# Fitting a small helical binder to a DNA-binding protein

The surface we are looking at belongs to a DNA-binding protein. It runs from a set of helices across two strands to a loop of serines, glycines and prolines, and a minibinder of 67 residues covers it.

Here is the target: MHRMTKGLPATGDQRRSQLLRGVLDLCLLSLIEERPRYGYEFTEALTRSGLELVSDGSIYPLLARMERTGLISSYRAPSASGGPPRKYYRLTEAGHTELTGGRAVWHAFTGHVDHLLTDTGPRPAEDGTP

And here is the starting binder: GPFVPPTPEEKAEEAREIRAMKKYLSELIARLKAVPDPGGPEAQALRKEIRKLIAQIMADQADYAAN

Co-folded model of the target and the binder:
Amino acid sequence: MHRMTKGLPATGDQRRSQLLRGVLDLCLLSLIEERPRYGYEFTEALTRSGLELVSDGSIYPLLARMERTGLISSYRAPSASGGPPRKYYRLTEAGHTELTGGRAVWHAFTGHVDHLLTDTGPRPAEDGTP
Amino acid sequence: GPFVPPTPEEKAEEAREIRAMKKYLSELIARLKAVPDPGGPEAQALRKEIRKLIAQIMADQADYAAN
């Protein structure tokens, strides 16, 4: 069984994971905008932000795709621990543009979703009955 | 700038580098097993370095597979 079966009830962890997958690229771009980072630092930063990944390895195909599309670029720098040089990522001009536009789209989208989730709740009676 | 796919020679070098990192990972794991105090600071430092190296291997493998 190797694709998600539609129709199965989503658990809280499954729903959170599905939501995160829809915005993970923006999260990574935002972390790189703050400063260049290497792979371990992404999972650490996401966890500190309350956005813990189900699988720490899930970001690397995404990082590779963002590099292929020109949103980020990578370089190697020496490791203080004496191991292999670390692969750092930095934001390109196209990456900055994508992040700026992506932030605007995300804020508008989540605002609309939040409004719907609030407005469809139970309605009180006019006479104040609960 | 525009993405340029790696040459066959560049792909072969990337594969060798990934294999070298995996060999180094095996060495770190062996060091961890030999640490006298498995709960001590040396063991904890090795576990952290191992996690960092695994993350780097995953990044390089994803790049290799994508190109």
């Amino acid at each position: 069984m190797h694709r998600m079966t539609k129709g199965l009830p989503a658990t809280g962890d499954q729903r959170r994971s599905q939501l995160l997958r829809g915005v993970l690229d923006l999260c990574l771009l935002s972390l790189i905008e703050e400063r260049p980072r290497y792979g371990y630092e992404f999972t650490e930063a996401l966890t500190r932000s309350g956005l813990e990944l189900v699988s720490d390895g899930s970001i690397y195909p995404l990082l590779a795709r963002m590099e292929r599309t020109g949103l980020i670029s990578s370089y190697r720098a020496p490791s203080a621990s004496g191991g292999p040089p670390r692969k750092y990522y930095r934001l390109t001009e196209a990456g900055h543009t994508e992040l700026t536009g992506g932030r605007a789209v995300w804020h508008a989208f989540t605002g609309h979703v939040d409004h719907l989730l609030t407005d469809t709740g139970p309605r009180p009676a006019e006479d104040g009955t609960p | 700038g525009p993405f340029v796919p790696p040459t066959p020679e560049e792909k072969a070098e990337e594969a060798r580098e990934i294999r070298a990192m995996k060999k180094y990972l095996s060495e770190l794991i062996a060091r961890l097993k030999a640490v006298p105090d498995p709960g001590g600071p040396e063991a904890q430092a090795l576990r952290k370095e191992i996690r960092k190296l695994i993350a780097q291997i995953m990044a390089d493998q994803a790049d290799y597979a994508a190109n």

Nothing here is measured in a lab: the structures are predicted, and each outcome is computed from them. Every mutant is made from the incumbent, the best design so far, and compared with it.

## Helix 2 against the target's tyrosines and R86

We begin with A59V, at a helix 2 alanine resting on target Y60. For predicted binding, this mutation is harmful. The mutant has no reliable pose to tell us why, and we keep the starting design.

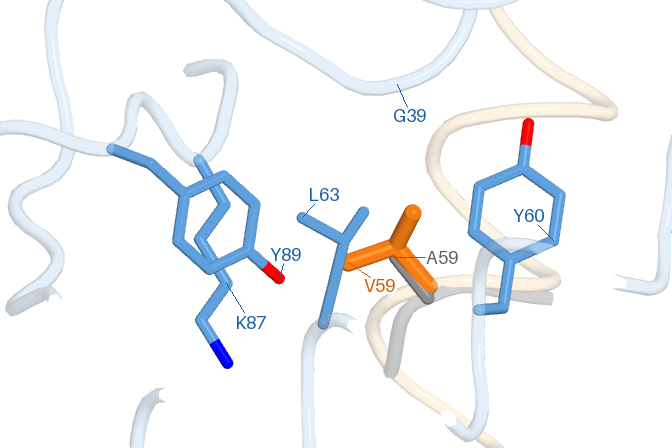
A59V beside target Y60 and Y89, with the old side chain gray, the new one orange and target residues blue. Here and below, any dashes link polar atoms that lie close in one sampled model; only those that persist from model to model count as bonds in the text.

Q56D replaces a glutamine that hydrogen-bonds to the backbone of target P85 and leans on R86. The modelled interaction gains a great deal of strength. The aspartate forms a salt bridge with R86, and that charge pairing is the likely reason. Q56D is carried forward.

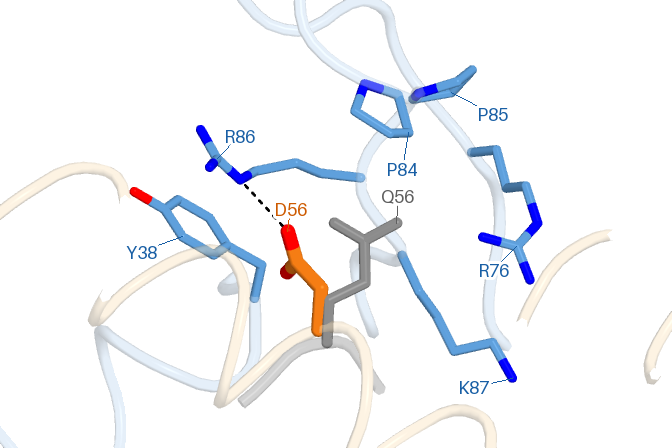
Q56D with target P85, R86 and K87.

Through E49D we shorten a glutamate that hydrogen-bonds to target S81 and pairs with R86. Predicted affinity falls steeply, and no dependable pose emerges. Since the charge is unchanged, reach probably matters.

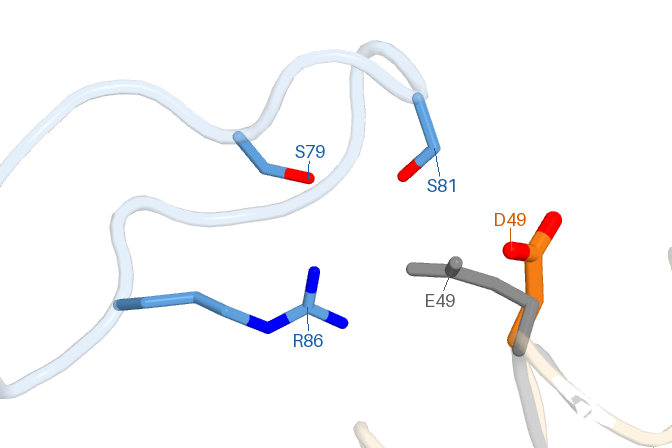
E49D laid onto the earlier pose, near target S81 and R86.

D56Y puts a tyrosine in place of the aspartate paired with target R86. Here's what that does: it greatly lowers expected affinity. The placement becomes uncertain, but trading a compact charge partner for a bulky neutral ring is a plausible cause.

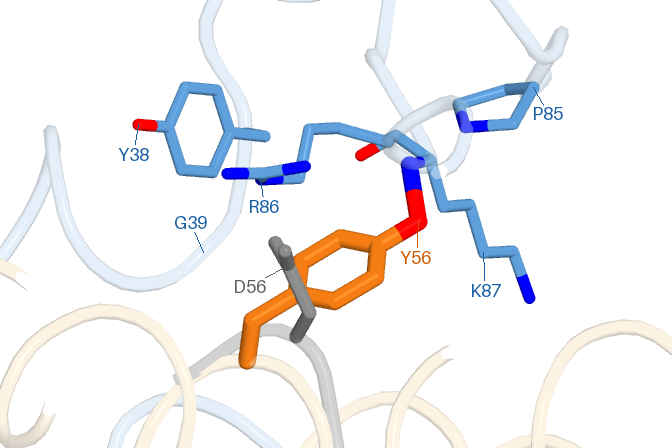
D56Y with target Y38 and R86.

Binder L53 only grazes target P84 and R86. In the L53T mutant, predicted recognition is essentially intact. Threonine still brushes R86, suggesting that neither side chain contributes much. The incumbent stays, with its leucine.

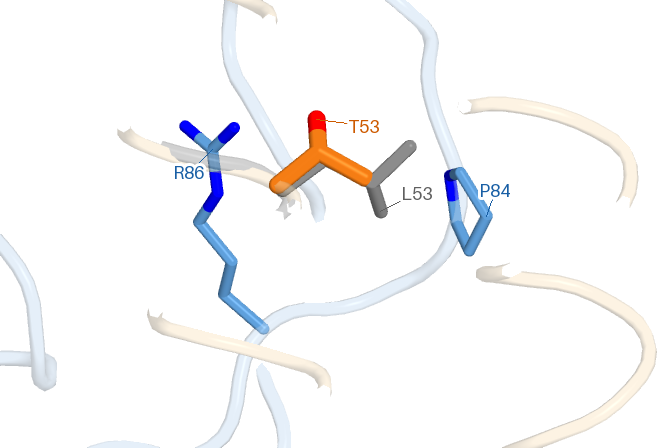
L53T with target P84 and R86.

K48F changes a lysine lying against target Y40. The mutant is predicted to engage far less strongly than the incumbent. Phenylalanine still meets Y40, but binder R51 leaves that ring and binder E49 loses its bridge to target R86, so the added bulk may unsettle its neighbours.

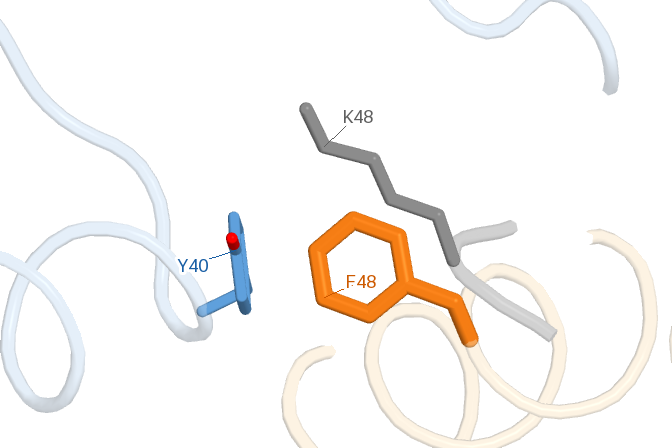
K48F beside target Y40.

E49W puts tryptophan where glutamate holds target S81 and R86. For computed binding, it is very harmful, leaving no trustworthy pose. Taken with the aspartate mutant, this suggests the site needs both negative charge and length.

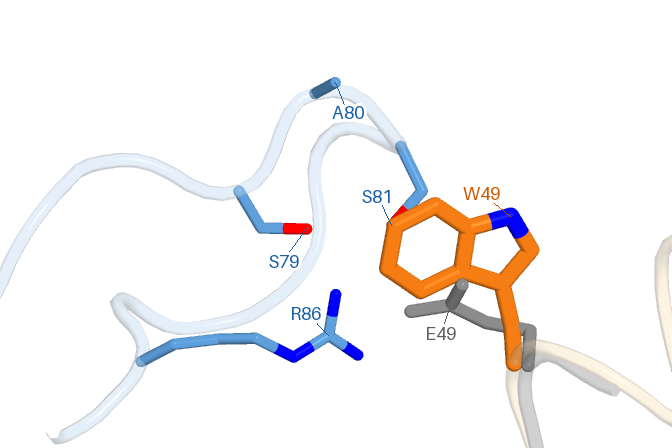
E49W laid onto the earlier pose, near target S79, S81 and R86.

K52F replaces a lysine that lies across target Y38, Y40 and R86, close to the arginine's like charge. The predicted interaction loses much of its strength, and the binder cannot be placed with confidence. Perhaps a rigid ring cannot fit where a flexible chain does.

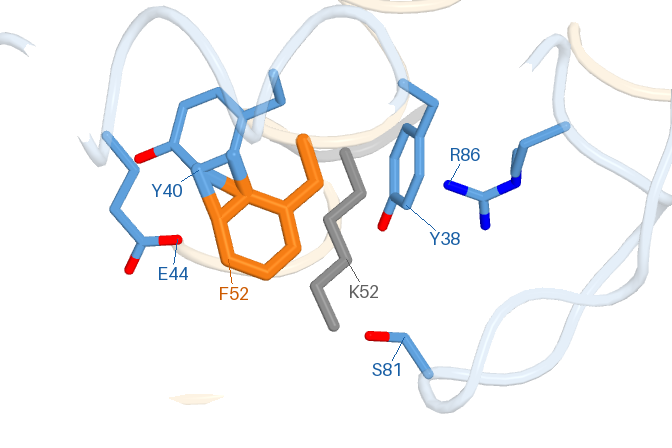
K52F among target Y38, Y40 and R86.

Through K52Q, the same lysine, with the same neighbours, becomes a neutral amide. Modelled affinity falls sharply. Glutamine keeps only Y40, and binder E49 loses its hydrogen bond and salt bridge. Lysine's long chain seems worth more than any repulsion costs.

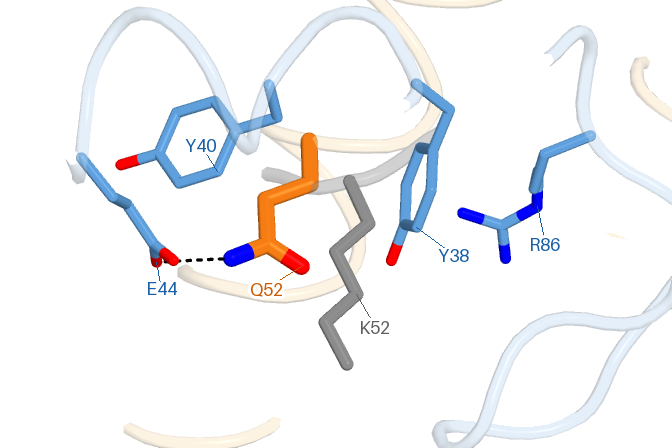
K52Q with target Y38, Y40, E44 and R86.

## The target helix bearing Y60 and R68

A62Y enlarges an alanine seated on target Y60 and P61. Here's the effect: it lowers predicted affinity by a wide margin. Tyrosine keeps both contacts, but binder K48 and R51 come off target Y40, as though the ring levers helix 2 out of position.

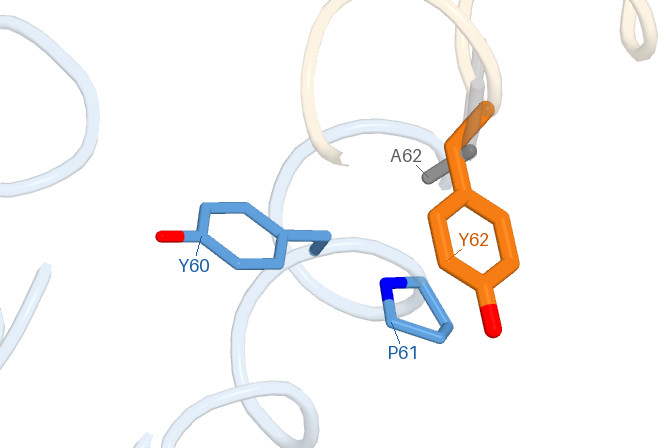
A62Y beside target Y60 and P61.

In the binder's N-terminal loop, F3 rests against target R68. In the F3P mutant, computed recognition is much poorer, with no reliable pose. An aromatic face suits arginine's flat, charged group, and proline presumably cannot substitute.

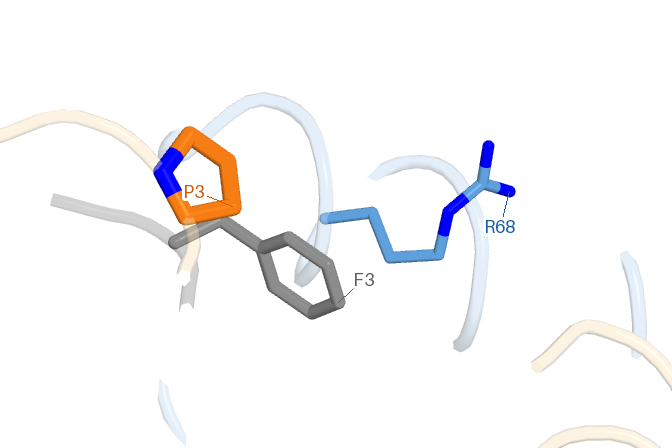
F3P laid onto the earlier pose, beside target R68.

M58W changes a helix 2 methionine that touches target Y60. This mutant is expected to engage far less strongly than the incumbent. Its placement is uncertain, so crowding by the large indole is only a guess.

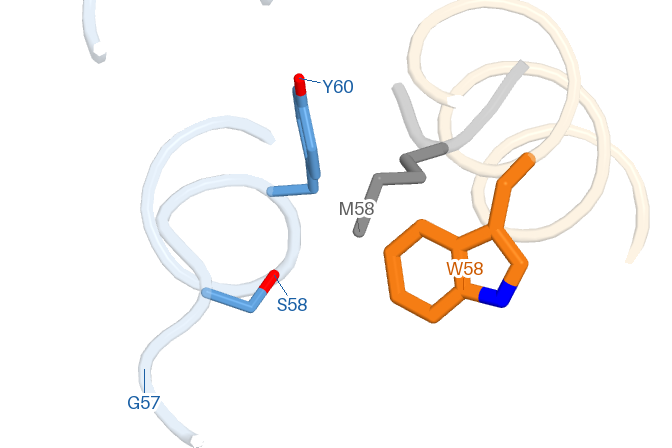
M58W with target G57 and Y60.

## Helix 1 beside R76 and P84

M21E introduces an acid where a helix 1 methionine touches target P84. For predicted binding, it is beneficial. Glutamate keeps the proline contact and adds a salt bridge to target R76, while binder E14 pairs with target K87. Better charge matching probably explains the gain, and this mutant becomes the incumbent.

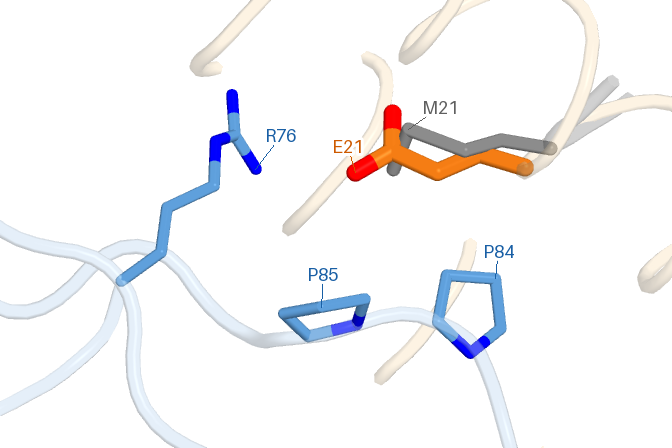
M21E with target R76 and P84.

## The tyrosine-facing side of helix 2

K52L puts leucine in place of the lysine spanning target Y38, Y40 and R86. The modelled interaction loses strength against the incumbent. Leucine retains those partners, but binder K48 slips off Y40 and binder E49 fits less closely against target S81. A branched chain may suit this space less well than a straight one.

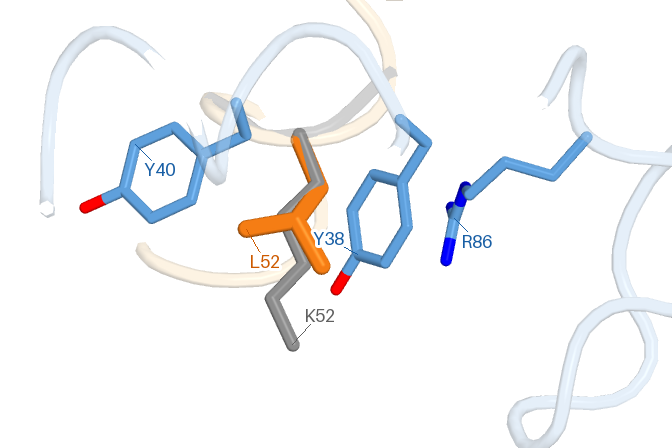
K52L among target Y38, Y40 and R86.

Through A59V we again enlarge the alanine on target Y60, now in a binder carrying Q56D and M21E. Predicted affinity holds about steady. Valine also reaches target Y89, while binder M58 and A62 lose target G57 and P61, perhaps an even trade. The mutation's effect apparently depends on its background. We keep alanine.

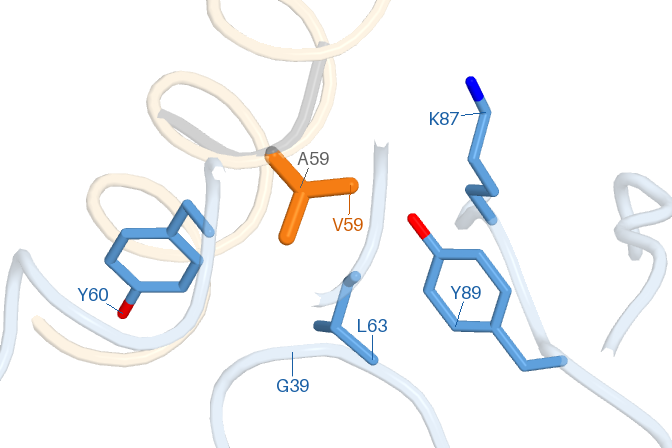
A59V with target Y60, L63 and Y89.

## Helix 1 along the target's strands and loop

E17S shortens a glutamate that lies against target R76 and forms a salt bridge with it. Here's what happens: expected affinity drops a long way. Serine still touches R76 but cannot pair with its charge, a likely cause, and binder E49 also lets go of target S81.

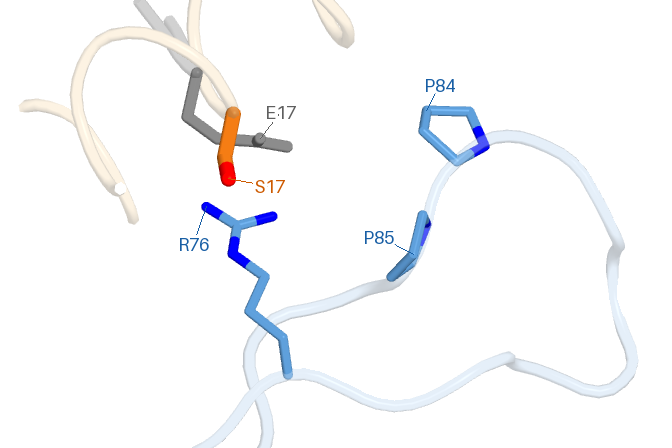
E17S with target R76, P84 and P85.

Binder Y24 covers G83 and P84 in the target's loop. In the Y24K mutant, predicted recognition is far poorer. Lysine finds no lasting partner, and binder E14, E17 and E21 lose contacts too. The flat ring probably steadies helix 1 against this loop.

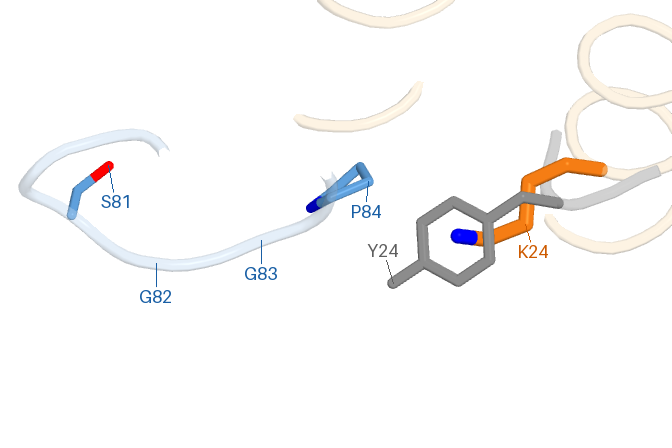
Y24K beside target G83 and P84.

## Between the target's R68 and K87

E14I replaces the helix 1 glutamate paired with target K87. The mutant is predicted to engage far more strongly than the incumbent, and takes its place. Isoleucine itself only skims target R68, but the binder's N-terminal loop settles in: G1 and V4 make backbone hydrogen bonds with target T69 and R68, and F3 meets T69. The benefit therefore looks indirect, with a nonpolar side chain perhaps helping to seat that loop.

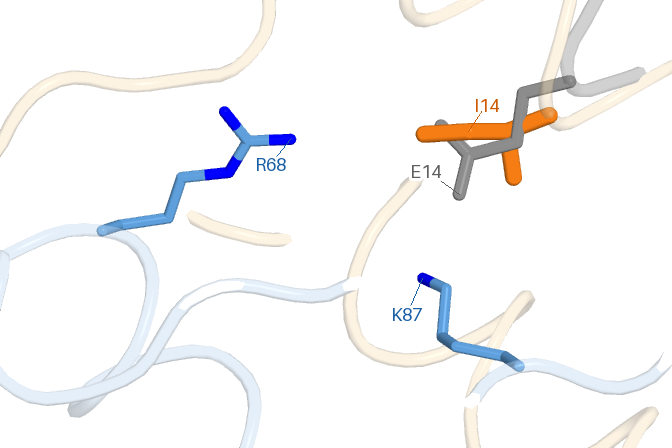
E14I with target R68 and K87.

D63P changes a helix 2 aspartate that bridges target R68 and K87, near the like charge of target E67. The computed interaction loses a great deal of strength. Proline touches target A64, both bridges vanish, and the N-terminal loop loses its backbone bonds to the target. The missing charge and a distorted helix could each contribute.

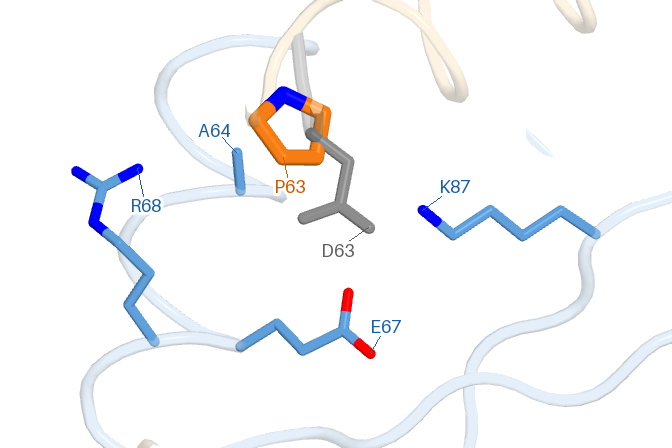
D63P with target A64, E67, R68 and K87.

## The whole interface

The best design overall carries Q56D, M21E and E14I. It has a confidently modelled interface and is predicted to bind far better than the start.

Its sequence is: GPFVPPTPEEKAEIAREIRAEKKYLSELIARLKAVPDPGGPEAQALRKEIRKLIADIMADQADYAAN

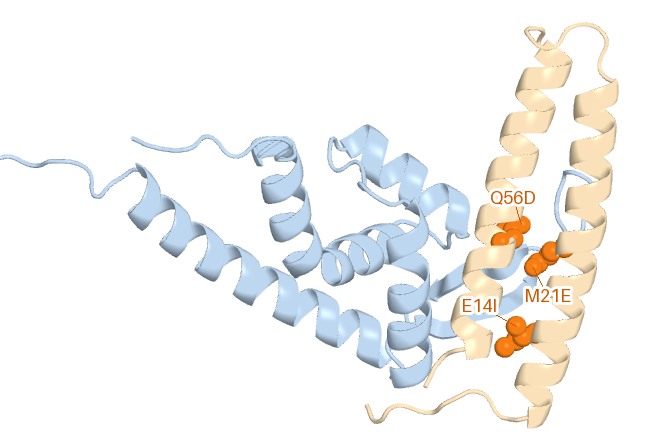
The final complex, with the target pale blue, the binder pale orange and the side chains changed by E14I, M21E and Q56D as orange spheres.

So what does this target want? The predictions favor acids placed to meet its basic residues: binder D56 and the longer E49 at target R86, E17 and E21 at R76, and D63 between R68 and K87. At binder position 14, however, they prefer isoleucine to an acid, apparently for the sake of the N-terminal loop.

Around those charges, they favor aromatic F3 and Y24 on the target's R68 and glycine-proline loop, flexible K48, K52 and M58 against its tyrosines, and a small A62. Threonine at binder position 53 brings no gain, nor does valine at 59. They argue against large rings along the contact face of helix 2, proline at 3 or 63, and shortening the glutamates at 17 and 49.